# Edits to a minibinder against an ester cyclase

The target is an ester cyclase from Catellatospora bangladeshensis.

Target sequence: MTNDEVARNLQTMDELDFRAWNGADWHGSFARCHTDDVVVELHGQPRTHGIDEHIDAMKAIVDSAGGTPPQVASHPIAFGSGEWTCVVGEFEDGRRMVTIAKWRDGAIAEEHIWL

Starting binder: SSKEDKKFLKELVEFLIDAMKNAPENFSDENLELIVEIFRAMIESEIKDDDDEDAEEVLEAFEELEELAEEIKEERRR

This is the structural model for those sequences.
């Protein structure tokens, strides 16, 4: 994985949080940021397999939050090395999120989220 | 946790070690502390009661990460 590829992956992390998640663009940019066969572990929830299962799990979280995605305000920590990125995000209400992703061909193939 | 989960955790800790070794200037003291705290909680949750060899390997790698983070902070205070 080149430094240019890591930088592009970090830009895709920005698109995922600030556009796709914040805008609830599930079948557009949200889906495009992940591989079709993505495996996602949201800490405290069952692991999902494939982008459709992941989207359904994320919609359930948005529904439990009142129908609007909790808004990600910033990424105070973001770095990558090799096939991996780590982002610490901050929601508008001050809570933090950690997303660790393993990349394949410019899309997330494995995703681990800690809230 | 499964053997695959522990292998993933070790790979993840190795990624963190490499990132900190290669570019320590990208991490403030506060960020080093936050990263260690978050991953300690994650690792403890995943392997809390496990005592197998794979769990030991994850814990050994995490100790290296903790030591590296402390060394980086100590070098800044000199």
């Amino acid at each position: 994985m080149t430094n240019d590829e890591v930088a592009r992956n970090l830009q895709t992390m920005d698109e995922l949080d600030f556009r796709a998640w914040n805008g609830a663009d599930w079948h557009g940019s949200f889906a495009r940021c992940h591989t079709d066969d993505v495996v996602v572990e949201l800490h405290g929830q069952p692991r999902t397999h494939g982008i459709d299962e992941h989207i359904d799990a994320m919609k359930a979280i948005v529904d439990s939050a009142g129908g609007t995605p909790p808004q990600v305000a910033s990424h105070p920590i973001a770095f990558g090395s090799g096939e991996w990125t780590c982002v610490v995000g901050e929601f508008e209400d001050g809570r933090r999120m950690v997303t660790i992703a393993k990349w394949r061909d410019g899309a997330i193939a494995e995703e681990h989220i800690w809230l | 946790s499964s053997k695959e989960d522990k292998k993933f955790l070790k790979e993840l800790v190795e990624f963190l070690i490499d990132a900190m070794k290669n570019a320590p200037e990208n991490f403030s003291d506060e960020n080093l502390e936050l990263i260690v705290e978050i991953f300690r909680a994650m690792i403890e949750s995943e392997i809390k009661d496990d005592d197998d060899e794979d769990a030991e390997e994850v814990l050994e790698a995490f100790e290296e990460l903790e030591e590296l983070a402390e060394e980086i902070k100590e070098e800044r205070r000199r």

All structures and binding outcomes described here come from computation, not from experiment.

## Mutant 1: F15->L

If the binder takes on F15->L, its engagement with the target will likely be severely impaired. In the parent, here the starting design, F15 lies in helix 1 and rests against target strand residues F79, G80, S81, W84, T85 and C86. With leucine, the binder cannot be placed reliably. Leucine is hydrophobic but smaller and branched, which suggests that this patch needs the broad, flat face of a ring.

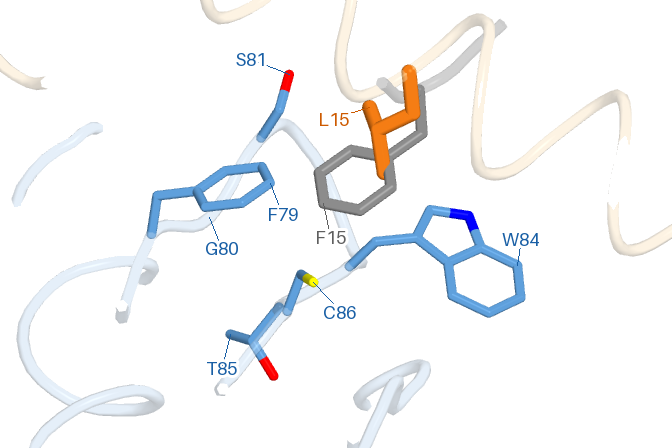
F15->L near target F79, G80, S81, W84, T85 and C86, with the old side chain in gray, the new one in orange and target residues in blue. Throughout, dashed lines are the polar contacts of just the one model drawn; the text goes by what most predictions agree on, which may be fewer bonds.

## Mutant 2: F15->A

The edit under evaluation is F15->A, and the mutant is predicted to bind far more loosely than the parent. Alanine favors helices, but its methyl group cannot span the target surface from F79 to C86, and no dependable binding mode emerges. Lost packing is the probable cause.

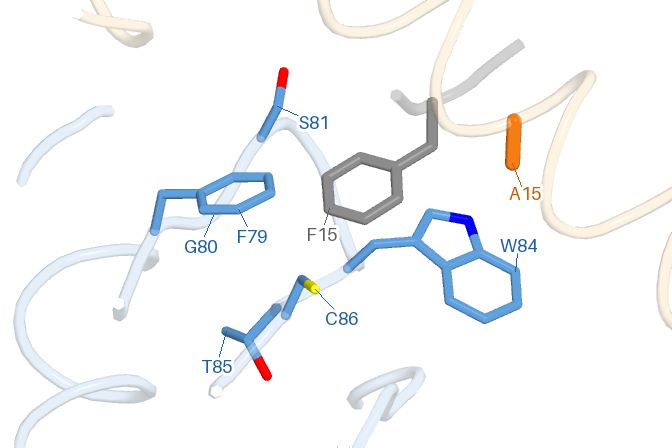
F15->A with target F79, G80, S81, W84, T85 and C86.

## Mutant 3: L34->W, I35->H and F39->M

For L34->W, I35->H and F39->M together, predicted binding is much lower. These helix 2 residues originally meet the target's strands: L34 at I77 and R96, I35 at F79, and F39 at I100. The mutant's position on the target is uncertain. Added bulk at 34, polarity at 35 or the missing ring at 39 could each disturb the fit, and their effects cannot be separated.

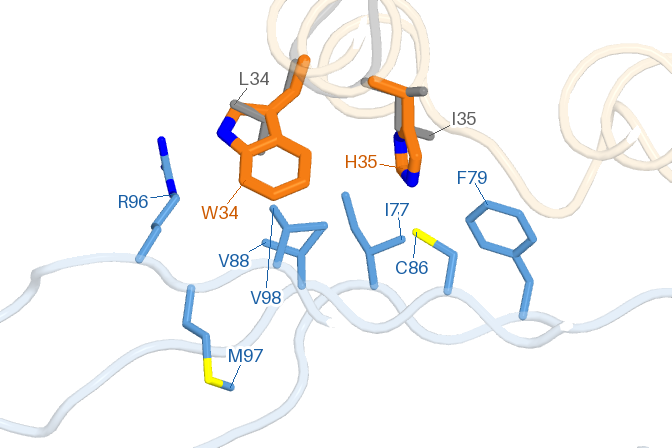
L34->W and I35->H, with the mutant laid onto the parent's pose, near target I77, F79, C86, V88, R96, M97 and V98.

## Mutant 4: A23->N

Carrying A23->N, the modelled complex appears more stable than the parent's. Binder position 23 lies in the loop between the helices, and neither residue touches the target consistently, so contacts do not explain the gain. Asparagine often suits turns and might help shape the loop, though this is conjecture. The mutant becomes the parent.

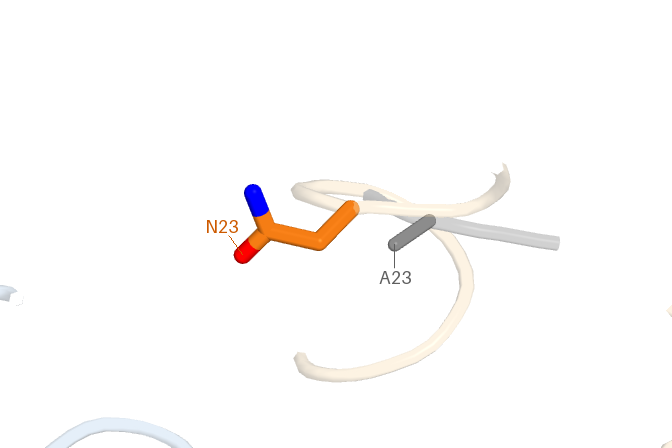
A23->N, with no target residue close enough to be drawn.

## Mutant 5: F39->L

If the binder takes on F39->L, its hold on the target will likely be greatly weakened. In the parent, F39 reaches from helix 2 to target C86 and I100. L39 makes no lasting contact, and the binder sits differently on the target. The shorter side chain may be unable to fill the space that holds helix 2 in position.

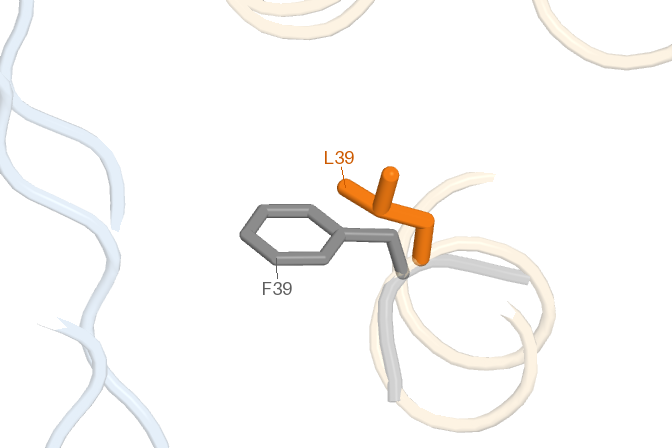
F39->L, with the old binder laid onto the new pose and no target residue close enough to be drawn.

## Mutant 6: E11->R

Here the edit is E11->R, which gives a far looser predicted binder than the parent. E11, in helix 1, lies against target W84, whereas the arginine mutant has no well-defined placement. Arginine can stack on tryptophan, but it also lengthens the side chain and reverses its charge, either of which may unsettle this part of the interface.

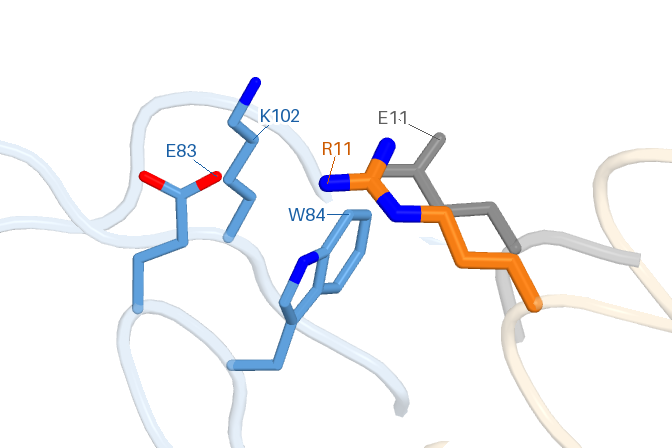
E11->R with target E83, W84 and K102.

## Mutant 7: F15->G

For F15->G, computed binding is far lower. Glycine leaves no side chain to cover the target patch around F79 and W84, and the model finds no convincing complex. Glycine also tends to destabilize helices, but since alanine fares badly too, the absent ring is the simpler explanation.

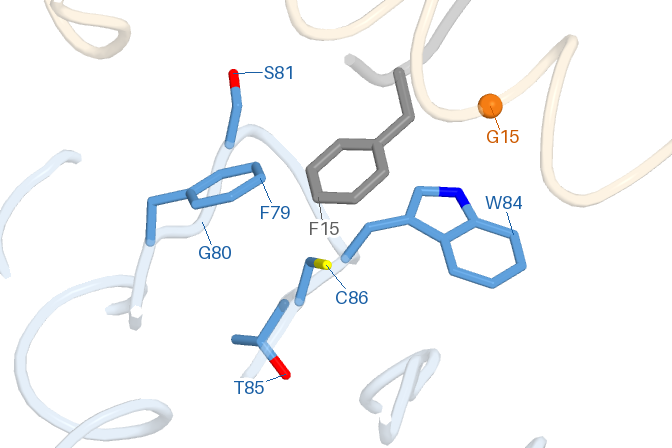
F15->G with target F79, G80, S81, W84, T85 and C86.

## Mutant 8: F39->Y

Carrying F39->Y, the predicted complex appears much less stable than the parent's. The binder's F39 contacts target C86 and I100, while the tyrosine mutant cannot be positioned with confidence. The added hydroxyl may lack room or a hydrogen-bond partner on this nonpolar surface. Together with the leucine result, this suggests a site sensitive to both size and chemistry.

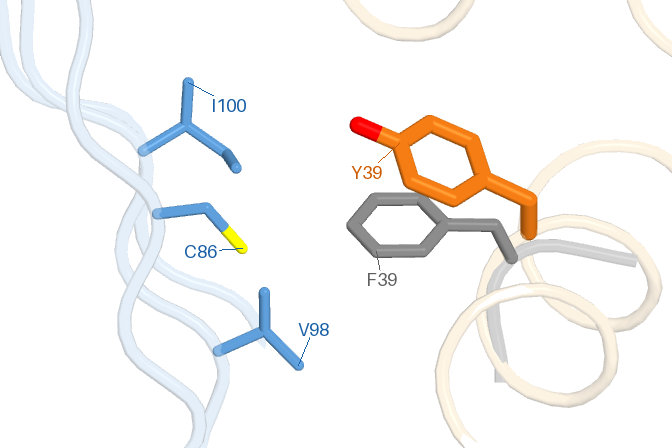
F39->Y, with the mutant laid onto the parent's pose, near target C86, V98 and I100.

## Mutant 9: F27->L

With F27->L, the binder's engagement with the target will likely be strongly impaired. Both phenylalanine and leucine at this loop position lie against target F79. Elsewhere, binder L34 loses contact with target R96. These modest changes do not readily account for so large a drop.

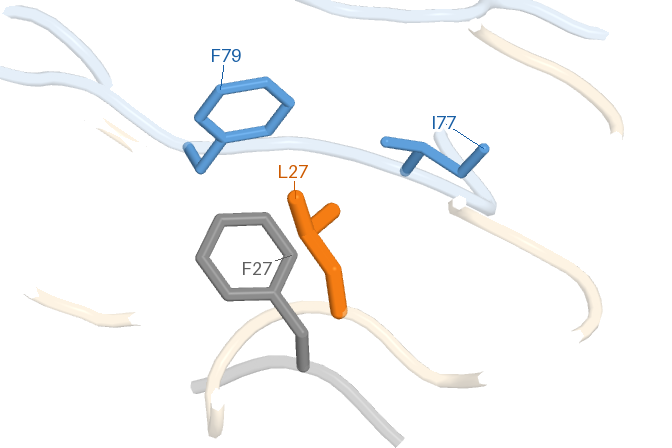
F27->L with target I77 and F79.

## Mutant 10: F8->K, F15->L and N31->L

This mutant combines F8->K, F15->L and N31->L, and is expected to bind far more loosely than the parent. The binder adopts another arrangement on the target. Position 8, in helix 1, trades target W84, H112 and W114 for F79. Position 15 leaves its usual patch for target V88, and position 31, in helix 2, moves from target I77 to H43, H112 and W114.

The new contacts do not make up for the loss. F15->L is damaging alone, so little can be concluded about the other two edits.

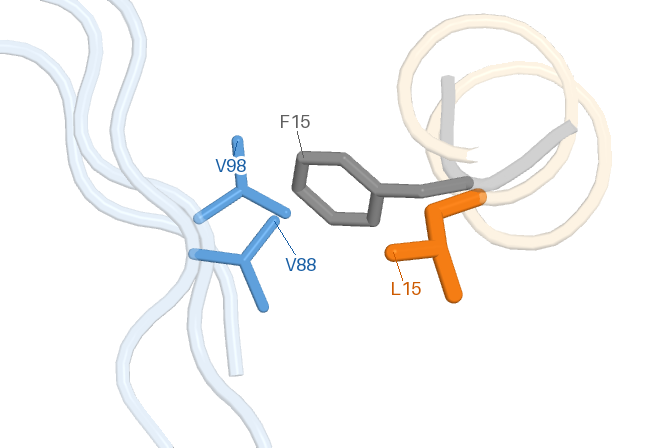
F15->L, with the old binder laid onto the new pose, near target V88 and V98.

## Mutant 11: D18->N

For D18->N, predicted binding is higher. Both side chains at this helix 1 position only graze target S81, and the edit removes a negative charge with little change in shape. Elsewhere, binder F39 and M42 gain contact with target V98, while binder L34 loses target R96. A neutral amide may be easier to accommodate at the rim, or helix 2 may seat better, but neither reason is established. This mutant becomes the parent, retaining A23->N.

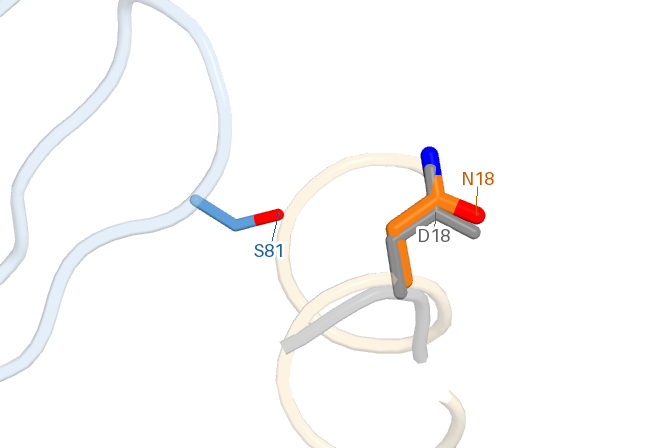
D18->N with target S81.

## Mutant 12: F8->L

Carrying F8->L, the modelled complex appears far less stable than the parent's. The binder's F8 nestles among target W84, I100, H112 and W114, a largely aromatic group well suited to a phenyl ring. In the mutant, the binder is repositioned and L8 meets target F79 instead, as K8 does in mutant 10. The ring probably helps fix this end of helix 1.

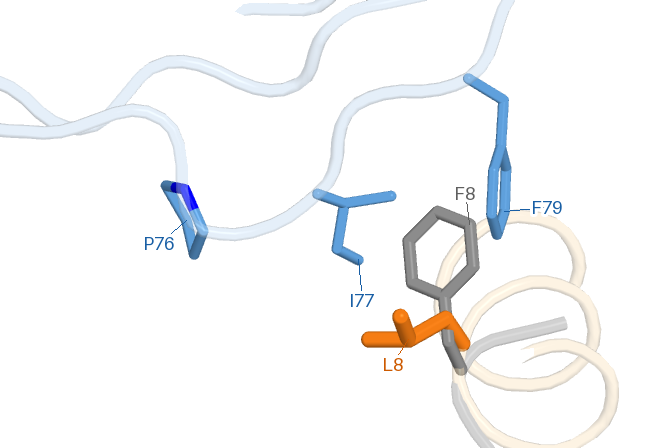
F8->L, with the old binder laid onto the new pose, near target P76, I77 and F79.

## Mutant 13: F15->Q

If the binder takes on F15->Q, its engagement with the target will likely be much poorer. The parent's ring covers target F79, W84 and their neighbors, but with glutamine no reliable complex is found. A flexible, polar side chain presumably cannot reproduce that flat, nonpolar contact.

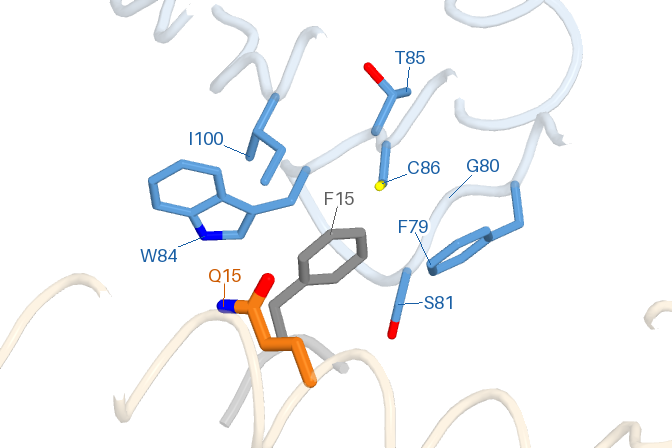
F15->Q with target F79, G80, S81, W84, T85, C86 and I100.

## Mutant 14: E11->M, N22->D and E46->Q

The edits evaluated are E11->M, N22->D and E46->Q, and the result is a much looser predicted binder than the parent. In helix 1, M11 lies more fully against target W84 than E11 does in this parent, while D22 gives up the faint contact of N22 with target S81. In helix 2, E46 hydrogen-bonds to target loop residue H43, whereas Q46 only brushes H43 and W114.

Binder L12 gains target W114, but binder N31, I35 and M42 lose target I77, F79 and V98, respectively. A loosening of helix 2 may outweigh the gains along helix 1, although no single edit can be blamed.

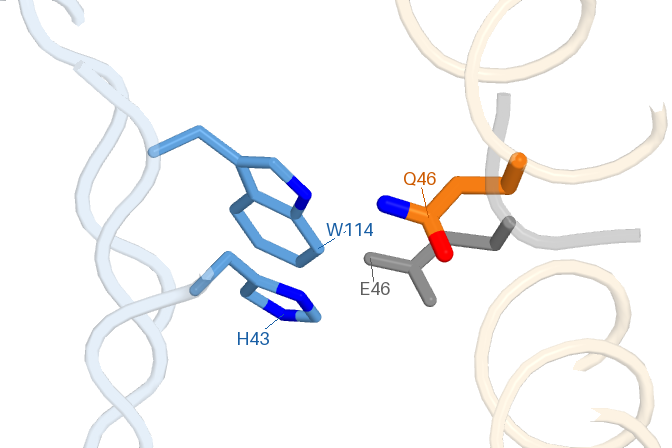
E46->Q with target H43 and W114.

## Mutant 15: F15->E

For F15->E, expected binding is sharply lower. The ring that rests on the target's F79 to C86 patch gives way to a carboxylate, and the binder's placement becomes uncertain. Burying a charge is generally costly, yet the neutral replacements also fare badly, which again points to the missing ring.

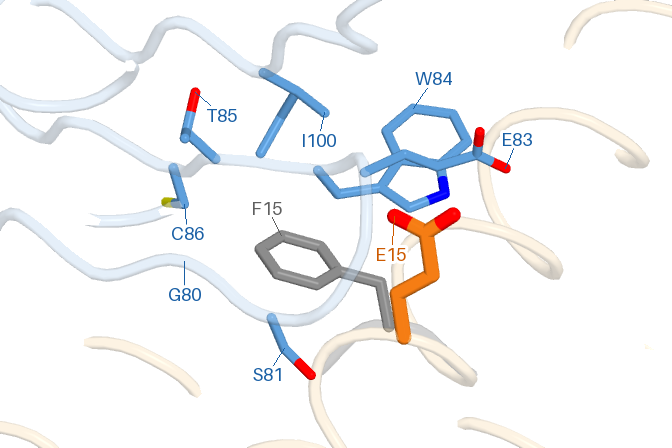
F15->E, with the mutant laid onto the parent's pose, near target G80, S81, E83, W84, T85, C86 and I100.

## Mutant 16: E14->Q, L34->E and M42->I

Carrying E14->Q, L34->E and M42->I, the predicted complex appears more stable than the parent's. Position 14, in helix 1, has no regular target contact before or after. In helix 2, E34 keeps leucine's contact with target I77 and adds a salt bridge to target R96. I42 retains target W114 but loses V98, and binder N31 loses target I77.

Glutamate plausibly suits position 34 because its methylene groups can lie against isoleucine while its charged tip pairs with arginine. The edit is not tested alone, however, so the gain belongs to the set. All three edits pass into the new parent.

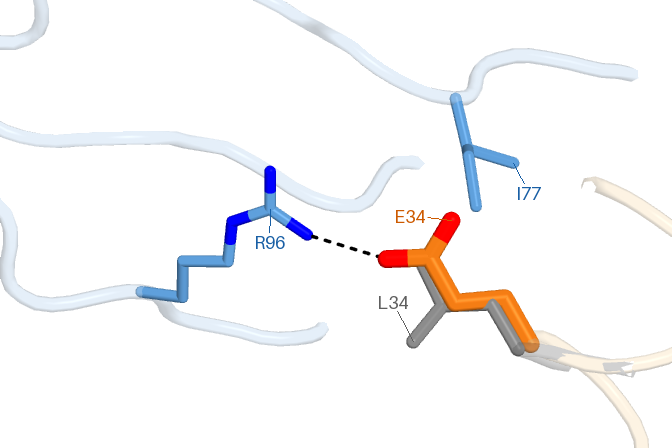
L34->E with target I77 and R96.

## Mutant 17: F27->L

If this parent takes on F27->L, its engagement with the target will likely be roughly preserved. L27 maintains the loop's contact with target F79, although binder E46 loses a hydrogen bond to target W114. The same edit is very costly in mutant 9, so its effect appears to depend on the surrounding sequence, perhaps because the intervening edits give added support. The parent keeps F27.

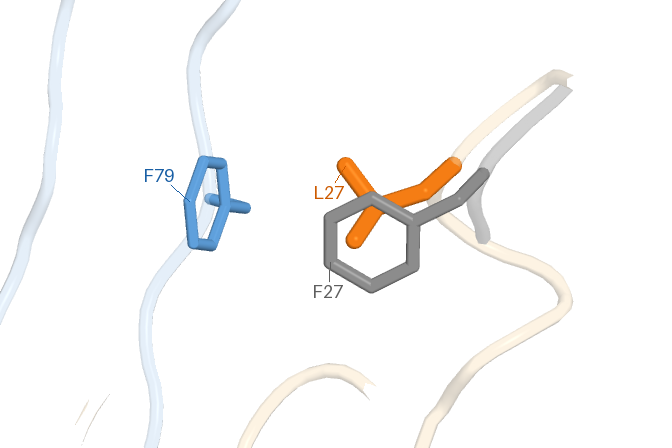
F27->L with target F79.

## Final design

The best design is mutant 16, carrying E14->Q, D18->N, A23->N, L34->E and M42->I. It is predicted to bind far better than the starting design, with a confidently modelled interface.

Final binder: SSKEDKKFLKELVQFLINAMKNNPENFSDENLEEIVEIFRAIIESEIKDDDDEDAEEVLEAFEELEELAEEIKEERRR

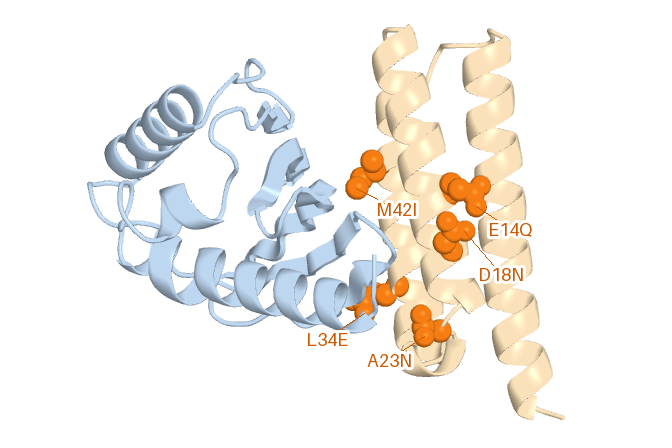
The whole final complex, with the target in pale blue, the binder in pale orange and side chains that differ from the start as orange spheres.

## What the target wants from a binder

The predictions favor phenylalanine at three binder positions facing the target's strands. F15 covers target F79, G80, S81, W84, T85 and C86. F8 fits among target W84, I100, H112 and W114, and F39 meets target C86, V98 and I100. Nonpolar binder residues surround them: L12 against target I100, I42 against target W114, and L16, A19, F27 and I35 around target F79. Position 27 accepts leucine only in the later background.

Toward the edges, the favored design uses polar side chains. Binder E34 pairs with target R96, and binder E46 hydrogen-bonds to target H43 and W114, though neither contribution is isolated. Binder E11 lies against target W84. Asparagine is favored at binder positions 18 and 23 despite little or no direct contact. Binder D5 remains near target E41, a like-charge pairing that is left untested.

The predictions argue against smaller, polar or charged replacements for F15, leucine at 8 or 39, tyrosine at 39 and arginine at 11. At the three central positions, hydrophobicity alone appears insufficient, and the shape of the phenyl ring is the feature to keep.